Client: A target tyrosine, wrapped by the binder's second strand and first helix, stands out at this site. The target is a HAD-IA family hydrolase from Paenibacillus.

Target sequence: MNEAFAKIFFDQVELAEEKYVSLFPGVEEVLNELSKRYKLAIISNGKRSRLERNLRNLKLERWFPEHLIFSSLKNGPRKPHSALFEAAMKATGTKPIEGVMVGNSWKNDIIGATRCGLDAIWIYPAHAKKISRRKVGKHKILIIKAVKQLDSVL

Starting minibinder: MIAFSPPDPDGGGAALGMHWDAFLREVEALAVTPEAQAYARDLRRRVERQRADNARRASSDEPPD

Co-folded model of the target and the binder:
């Protein structure tokens, strides 16, 4: 009984997640422009099948085909551990100085990326300023409110 | 390379947005067993912890350049 109810509950949670995950305004235009100049990748601590489903539902898989998605295996290393960042750089032939991590978690994305030698952009919509600059060690961190600002900073 | 982080309660959502408040309310409404209710409470705590940590790191307590 509890197993059946748990499965029903978690199936419903996954459907609810699909309902509330959406594109940031302007993201498709930003990805189109950035793809002309940069290799694009996804680095995720989440379950790969759930991520791939969300990307398909939002029609983003053209920008992030399977080989450019780097997600944790069960019990595998997760951000901020370097393993996923290193896998992404290796797969794209990217030196750390050539790479930028765009994320929304200070600990997992920003600190994780700078430990691997990457610069980082922190998207924080609640930020008081449109743009702020910060350093972590030698690495430049930008804080922006919206993904569409990437066109102006990259 | 530009790498993006997708939504997750501990640190996702660069290319994709999550409507966390509405999602959490729906998860809480779906949670009718004590185990599901505990999951929903834990999920809210994790999201709120991430929000608080991000707000602290973004705020004026950062050291000056």
């Amino acid at each position: 009984m509890n197993e059946a109810f748990a499965k029903i509950f978690f199936d419903q949670v996954e459907l609810a997640e699909e309902k509330y995950v959406s594109l940031f305004p302007g993201v498709e235009e930003v990805l189109n422009e950035l793809s002309k100049r940069y290799k694009l990748a996804i680095i995720s601590n989440g379950k790969r099948s759930r991520l791939e489903r969300n990307l398909r539902n939002l029609k983003l898989e053209r920008w992030f085909p399977e080989h450019l998605i780097f997600s944790s295996l069960k019990n595998g290393p997760r951000k901020p551990h370097s393993a996923l960042f290193e896998a992404a750089m290796k797969a794209t032939g990217t030196k750390p100085i050539e790479g930028v991590m765009v994320g929304n978690s200070w600990k997992n994305d920003i600190i994780g990326a700078t430990r691997c030698g990457l610069d980082a952009i922190w998207i924080y919509p609640a930020h008081a300023k449109k743009i702020s600059r910060r350093k972590v060690g030698k690495h430049k961190i930008l804080i922006i409110k919206a993904v569409k600002q990437l066109d102006s900073v990259l | 390379m530009i790498a993006f982080s997708p939504p997750d309660p501990d640190g996702g959502g660069a290319a994709l947005g999550m409507h966390w408040d509405a999602f959490l309310r729906e998860v809480e409404a779906l949670a009718v067993t004590p185990e599901a209710q505990a999951y929903a409470r834990d999920l809210r705590r994790r999201v709120e912890r991430q929000r608080a940590d991000n707000a602290r790191r973004a705020s004026s307590d950062e050291p000056p350049d």

Consultant: That is target Tyr20. Elsewhere, the binder's first strand slots between target strands, and its second helix reaches target Trp122. All structures and binding effects here are computed, not measured. Each design is compared with the parent, the best so far.

Client: How would you categorise F4H+Y39R+R57M: affinity-enhancing, reducing or neutral?

Consultant: Strongly affinity-reducing, by prediction. Binder Phe4 nestles among target Leu31, Phe64, Val102 and Leu150, whereas the smaller, polar histidine only grazes the neighbouring strands. Binder Arg39 also loses target Phe9, and binder Met57 the backbone hydrogen bond to target Arg134. Vacating the hydrophobic pocket is a plausible cause, though not an isolated one.

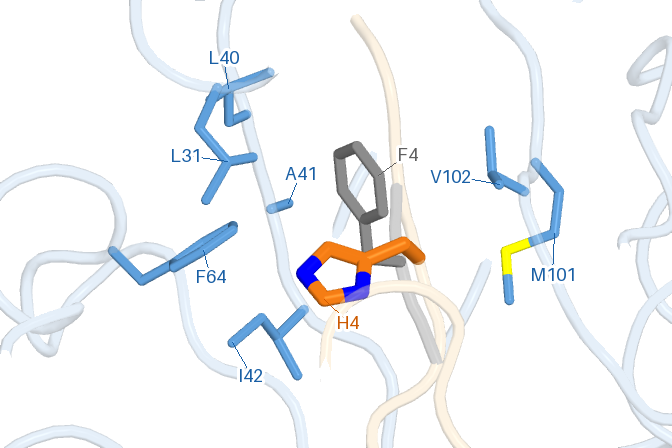
F4H near target Leu31, Phe64 and Val102, with the old side chain gray, the new one orange and target residues blue. In every panel, a dashed line is a polar contact in that particular model; the discussion ignores those that don't recur across predictions.

Client: Is F4Y+A15Q+A58S bad news for binding?

Consultant: Yes, predicted binding weakens. Binder Tyr4 keeps the strand pairing but, of the pocket residues, retains only target Val102, suggesting that its hydroxyl fits poorly. Binder Gln15 makes only glancing contact, and a new hydrogen bond from binder Ser58 to target His127 does not rescue the design.

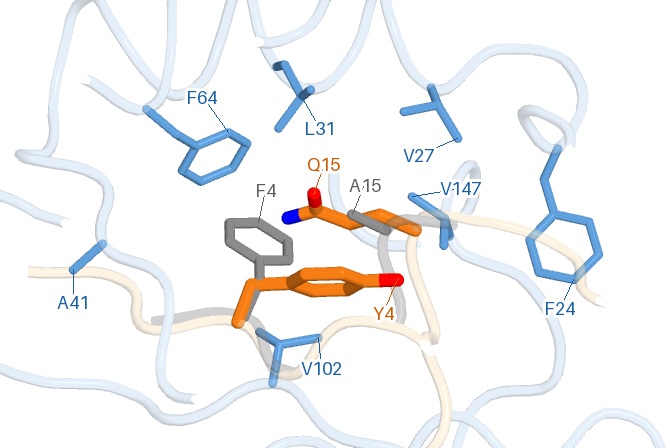
F4Y and A15Q with target Phe24, Val27, Leu31 and Phe64.

Client: Hypothetically, would P6G+L16I+N54D make binding worse or better?

Consultant: Better, in the model, so this becomes the parent. Binder Gly6 gives up proline's packing against target Ile42, Ser44 and Leu51 for a backbone hydrogen bond with target Ile43. Binder Pro7 and Asp8 gain bonds to target Ser44 and Asn45, so glycine's flexibility and free amide may extend the pairing. Binder Ile16 keeps leucine's partners, while binder Asp54 bonds to the backbone of target Trp106 instead of Asn104. No change can take sole credit.

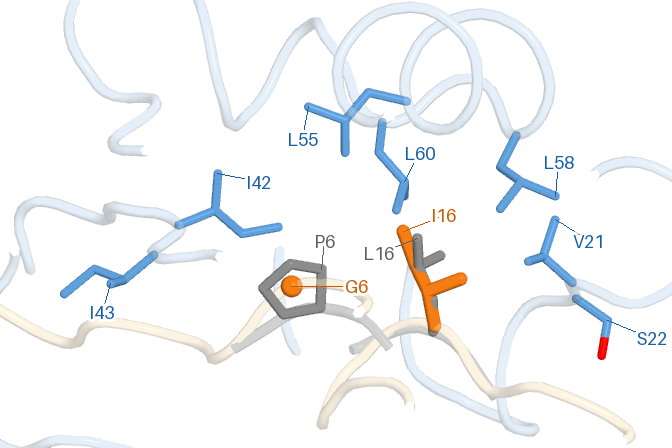
L16I and P6G with target Val21, Ile43, Leu58 and Leu60.

Client: Does T33I+A36L+D54F tighten or loosen the modelled complex?

Consultant: It loosens it greatly, and the binder can no longer be placed reliably. In the parent, binder Thr33 and Ala36 touch target Met1 and Phe9, and binder Asp54 bonds to target Trp106. Phenylalanine's side chain cannot make that bond, but there are no trustworthy new contacts to explain the result.

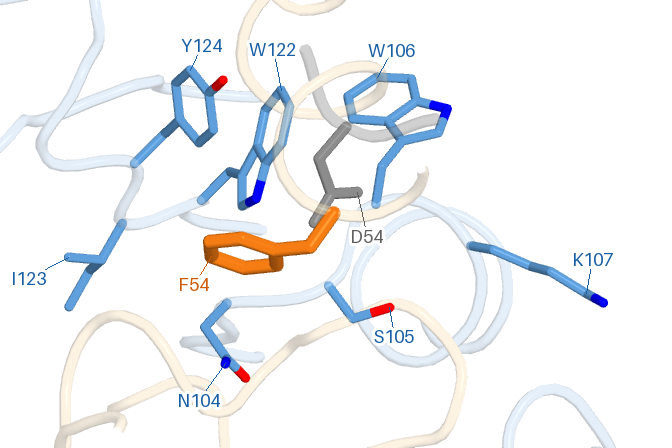
D54F laid onto the parent's pose, near target Trp106 and Trp122.

Client: Which category fits G13S+A14D+Y39L+E62K?

Consultant: Strongly affinity-reducing, as computed. Binder Ala14 lies against target Val102 and Gly103; aspartate leaves that spot, perhaps because burying a charge is costly. Binder Ser5, Gly6 and Pro7 lose hydrogen bonds too. Binder Ser13 just brushes target Pro125, binder Leu39 keeps target Phe9 and Phe10, and binder Lys62 finds no lasting partner.

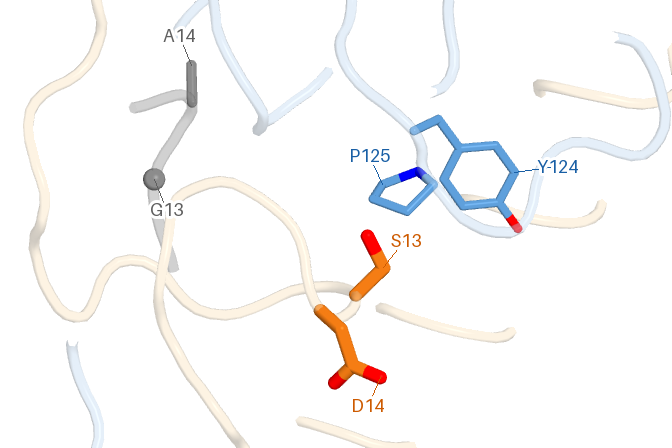
A14D and G13S near target Tyr124 and Pro125, with the old binder laid onto the new pose.

Client: Does A3G+A36D+A55S spell bad news?

Consultant: Yes, binding is expected to weaken. Binder Gly3 keeps its backbone bonds but lacks the methyl that meets target Ile43, and binder Asp36 puts a charge against target Phe9. Either could cost something. Binder Ser55 gains a backbone bond to target Tyr124, while binder Asp54 loses its bond to target Trp106.

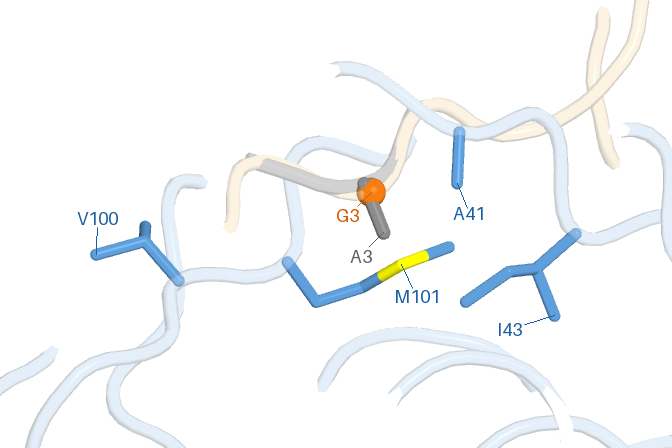
A3G with target Ala41, Ile43, Val100 and Met101.

Client: Would I2L+P7L+D54N bind worse or better?

Consultant: Neither, by prediction, so the parent stays. Binder Leu2 adds target Leu40, Val100 and Val102 to isoleucine's partners, binder Leu7 reaches target Val21, and binder Asn54 bonds to both target Asn104 and Trp106. Binder Ile16 loses target Val21, however, so some new packing may simply replace old.

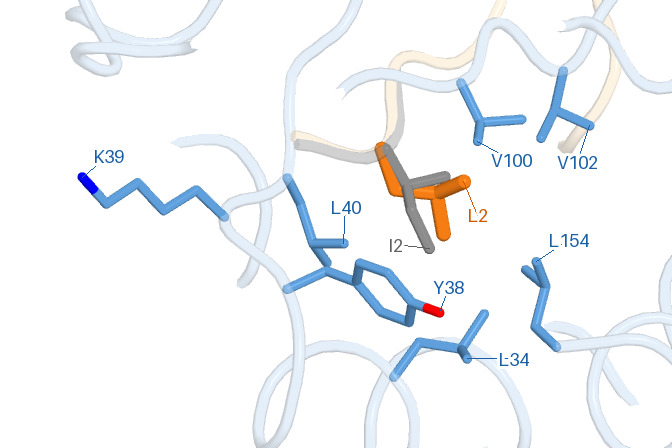
I2L among target Leu34, Tyr38, Leu40 and Leu154.

Client: In the model, does M1A+A36L+D54Q+R57F tighten or loosen the complex?

Consultant: It loosens the modelled complex. Shortening binder Met1 preserves the backbone pairing but surrenders target Ala88 and Met89. Binder Phe57 keeps target Trp106 while losing target Trp122 and Arg134. These losses may outweigh binder Leu36 reaching target Phe5 and binder Gln54 adding a bond to target Asn104.

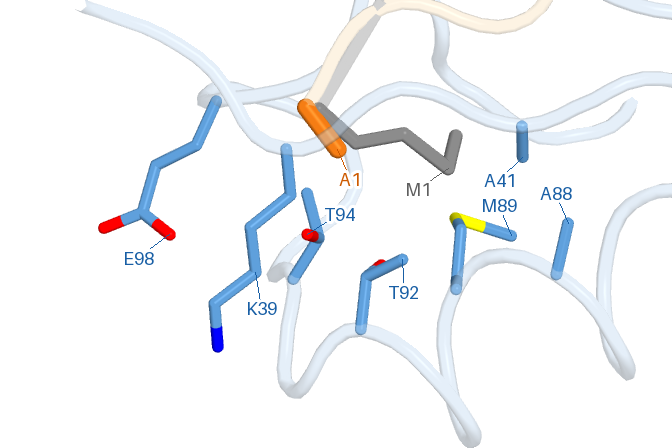
M1A with target Ala88, Met89, Thr92 and Thr94.

Client: Is I2L+D8N+V27S+E35R enhancing, reducing or neutral?

Consultant: Affinity-reducing, in the prediction. Binder Asn8 loses aspartate's salt bridge to target Lys79, binder Ser27 largely lets go of target Val13, and binder Arg35 leaves target Met1. Binder Leu2 makes the same contacts as in the earlier neutral design, which points toward the other changes.

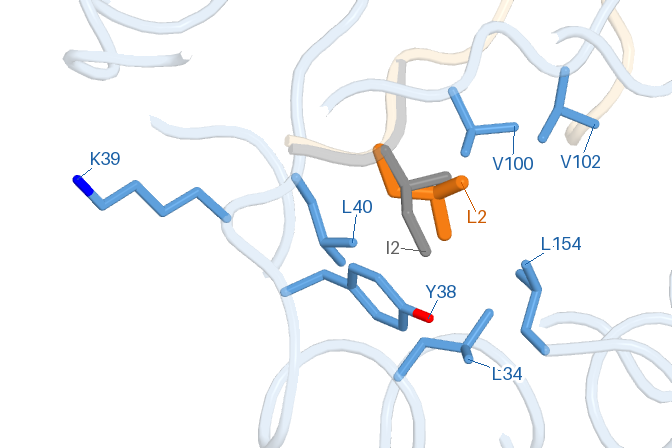
I2L with target Tyr38, Leu40, Val100 and Val102.

Client: Is P7D+A14L+Y39M+A55R bad news for the binder?

Consultant: Yes, predicted binding falls sharply. Binder Leu14 loses alanine's seat on target Val102 and Gly103, possibly through bulk. Binder Asp7 trades a backbone bond with target Ser44 for one to target Asn45 and a salt bridge with target Lys79, but sits near the like charge of target Asp109. Contacts at binder positions 39 and 55 are unchanged.

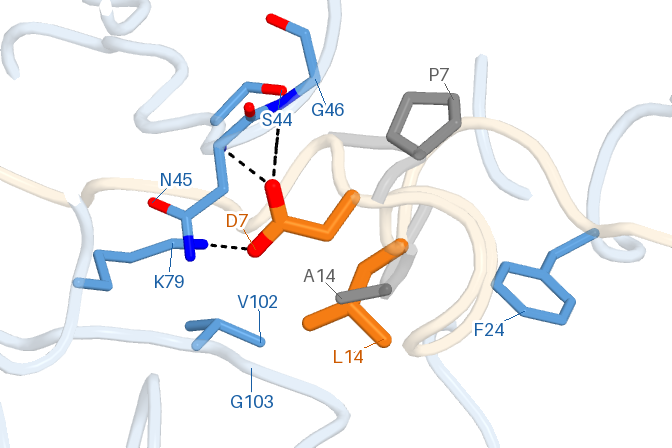
P7D and A14L with target Asn45, Lys79, Val102 and Gly103.

Client: Would A14S+Y39A+E62R make binding worse or better?

Consultant: Neither, as modelled, and it is not carried forward. Binder Ser14 is small enough to stay on target Val102 and Gly103, and bonds to the former's backbone. Binder Ala39 keeps target Phe10 but loses Phe9, so the tyrosine ring seems dispensable here. Binder Arg62 drops an already faint contact with target Arg134.

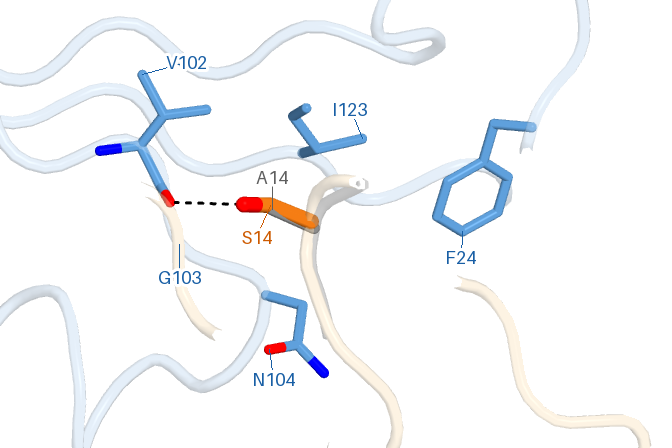
A14S beside target Val102, Gly103 and Asn104.

Client: Does A3H+Q50H+D54M tighten the complex or loosen it?

Consultant: It loosens the computed complex. Binder His3 reaches target Ala88, Met101 and Leu118, while binder Met1 shifts off target Ala88 and Met89, suggesting competition for space. Binder Met54 also forfeits the hydrogen bond to target Trp106, and binder His50 has no stable partner.

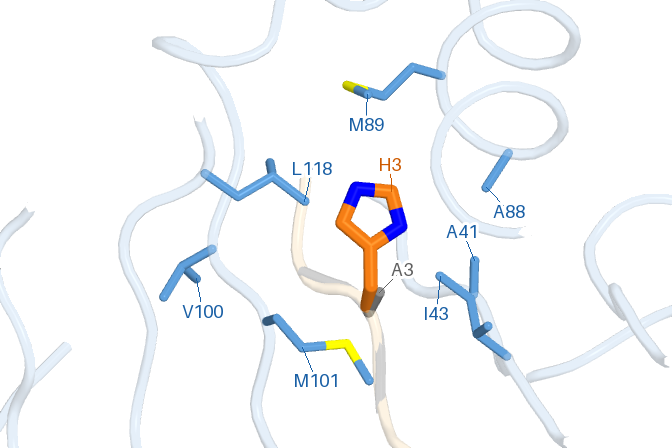
A3H among target Ile43, Ala88, Met101 and Leu118.

Client: How would you classify H19N+A52E+R57F+E62D?

Consultant: Affinity-neutral, by prediction, leaving the parent in place. Binder Asn19 keeps its backbone bond with target Tyr20 but loses histidine's bond to target Ser22. Binder Phe57 exchanges target Trp122 for Lys107, which also forms a possibly compensating salt bridge with binder Asp53. Binder Glu52 and Asp62 hold no lasting contact.

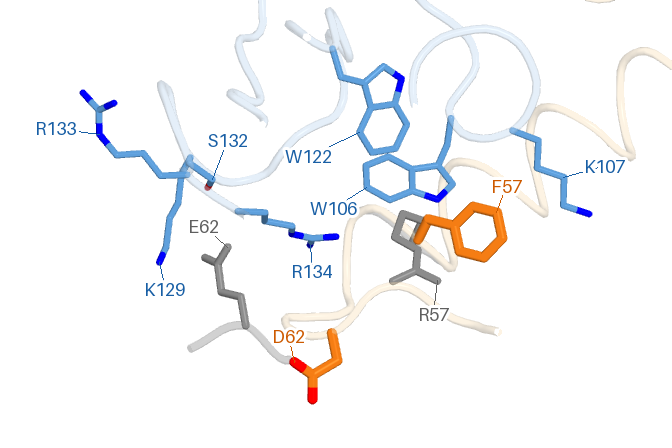
R57F and E62D with target Trp106, Lys107, Trp122 and Arg134.

Client: Is A3I+V27E+A31L bad news?

Consultant: Yes, modelled binding is weaker. Binder Glu27 leaves the hydrophobic target Val13 to bond with target Tyr20, and neighbouring binder Glu26 loses its salt bridge to target Lys19. Binder Leu31 loses target Phe9. Binder Ile3 adds target Ala88 and Met101, so the cost may lie along the disturbed first helix, though crowding at binder position 3 remains possible.

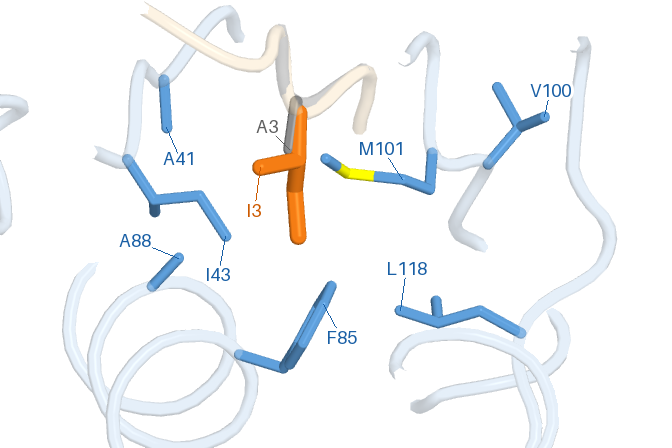
A3I with target Ile43, Ala88 and Met101.

Client: Hypothetically, would A15V+F23Y+Q50N+D65Q bind worse or better?

Consultant: Better, by prediction, and it becomes the parent. Where alanine only grazes the target, binder Val15 rests on target Val27 and pairs with the backbone of target Phe24. Binder Tyr23 loses target Val13 but keeps Ala16, Glu17 and Tyr20, adding a hydrogen bond to target Arg50. Binder Asn50 and Gln65 make no steady contact, so the first two changes are the likelier contributors.

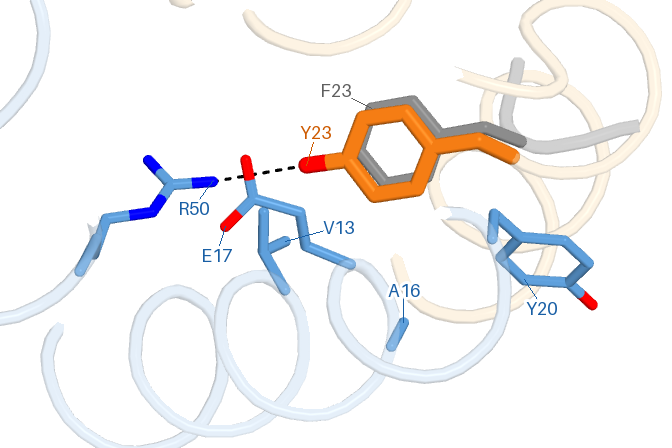
F23Y with target Ala16, Glu17, Tyr20 and Arg50.

Client: Does S5V+A14L+E26R tighten or loosen the complex?

Consultant: It greatly loosens the modelled complex. Binder Val5 cannot make serine's hydrogen bonds to target Asn104 and Asp109. Binder Arg26 reverses a charge, losing the salt bridge to target Lys19 and the bond to target Tyr20. Binder Leu14 keeps its seat this time and adds target Ile123 and Val147, so the lost polar bonds are the clearer suspects.

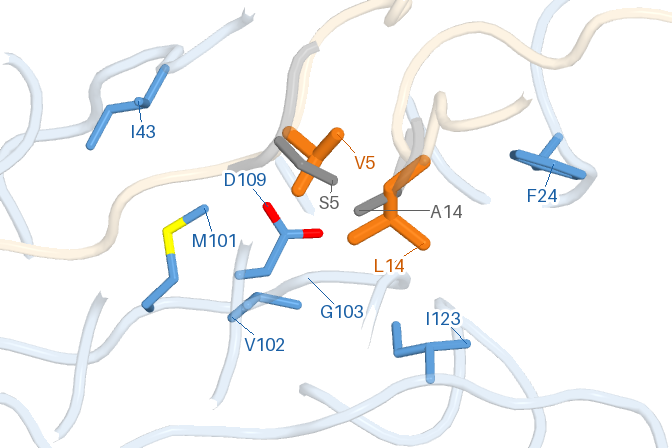
S5V and A14L with target Val102, Gly103, Asp109 and Ile123.

Client: Which category does S5Y+A14W+E26D fall into?

Consultant: Strongly affinity-reducing, as computed. Binder Tyr5 loses serine's polar bonds and even its backbone pairing with target Val102. Binder Trp14 leaves alanine's seat for target Leu31 and Val147. Binder Asp26 preserves the bonds to target Lys19 and Tyr20, so the bulky aromatics are the likelier cause.

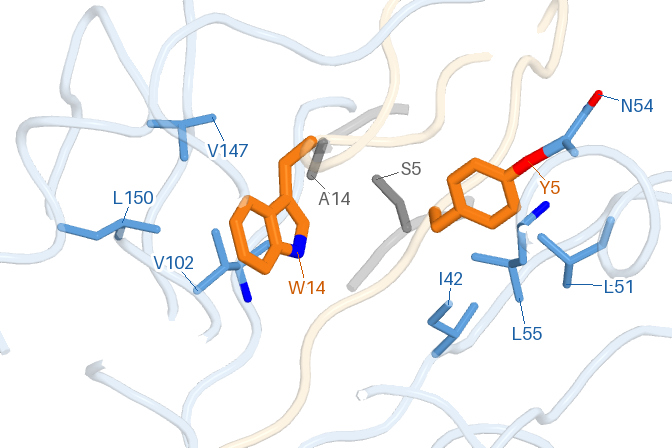
S5Y and A14W near target Ile42, Val102 and Val147, with the old binder laid onto the new pose.

Client: Which design is best overall?

Consultant: The one carrying P6G+L16I+N54D and A15V+F23Y+Q50N+D65Q. It is predicted to bind better than the start, with a confidently modelled interface.

Its sequence: MIAFSGPDPDGGGAVIGMHWDAYLREVEALAVTPEAQAYARDLRRRVERNRADDARRASSDEPPQ

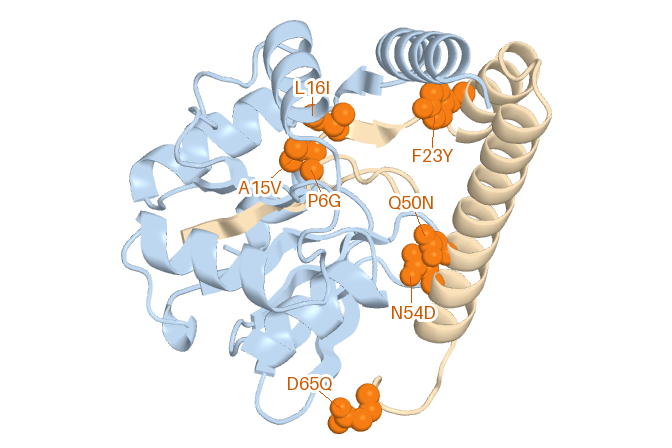
The final complex, with the target pale blue, the binder pale orange and side chains that differ from the start as orange spheres.

Client: What does this target want from a binder?

Consultant: The changes come in groups, so each preference is an inference. The predictions favor a binder strand paired on both edges, with Met1, isoleucine or leucine at 2, Ala3 and Phe4 supplying hydrophobic packing, then polar Ser5, flexible Gly6 and Asp8 facing target Lys79. They favor alanine or serine at binder position 14, followed by aliphatic residues at 15 and 16.

Around target Tyr20, they favor binder Tyr23, an acid at 26 and nonpolar Val27. Near target Trp106, they favor aspartate or asparagine at binder position 54. Designs are predicted to fare worse with polar rings at binder position 4, glycine or bulk at 3, bulky or nonpolar replacements at 5, large or charged residues at 14, or a positive charge at 26.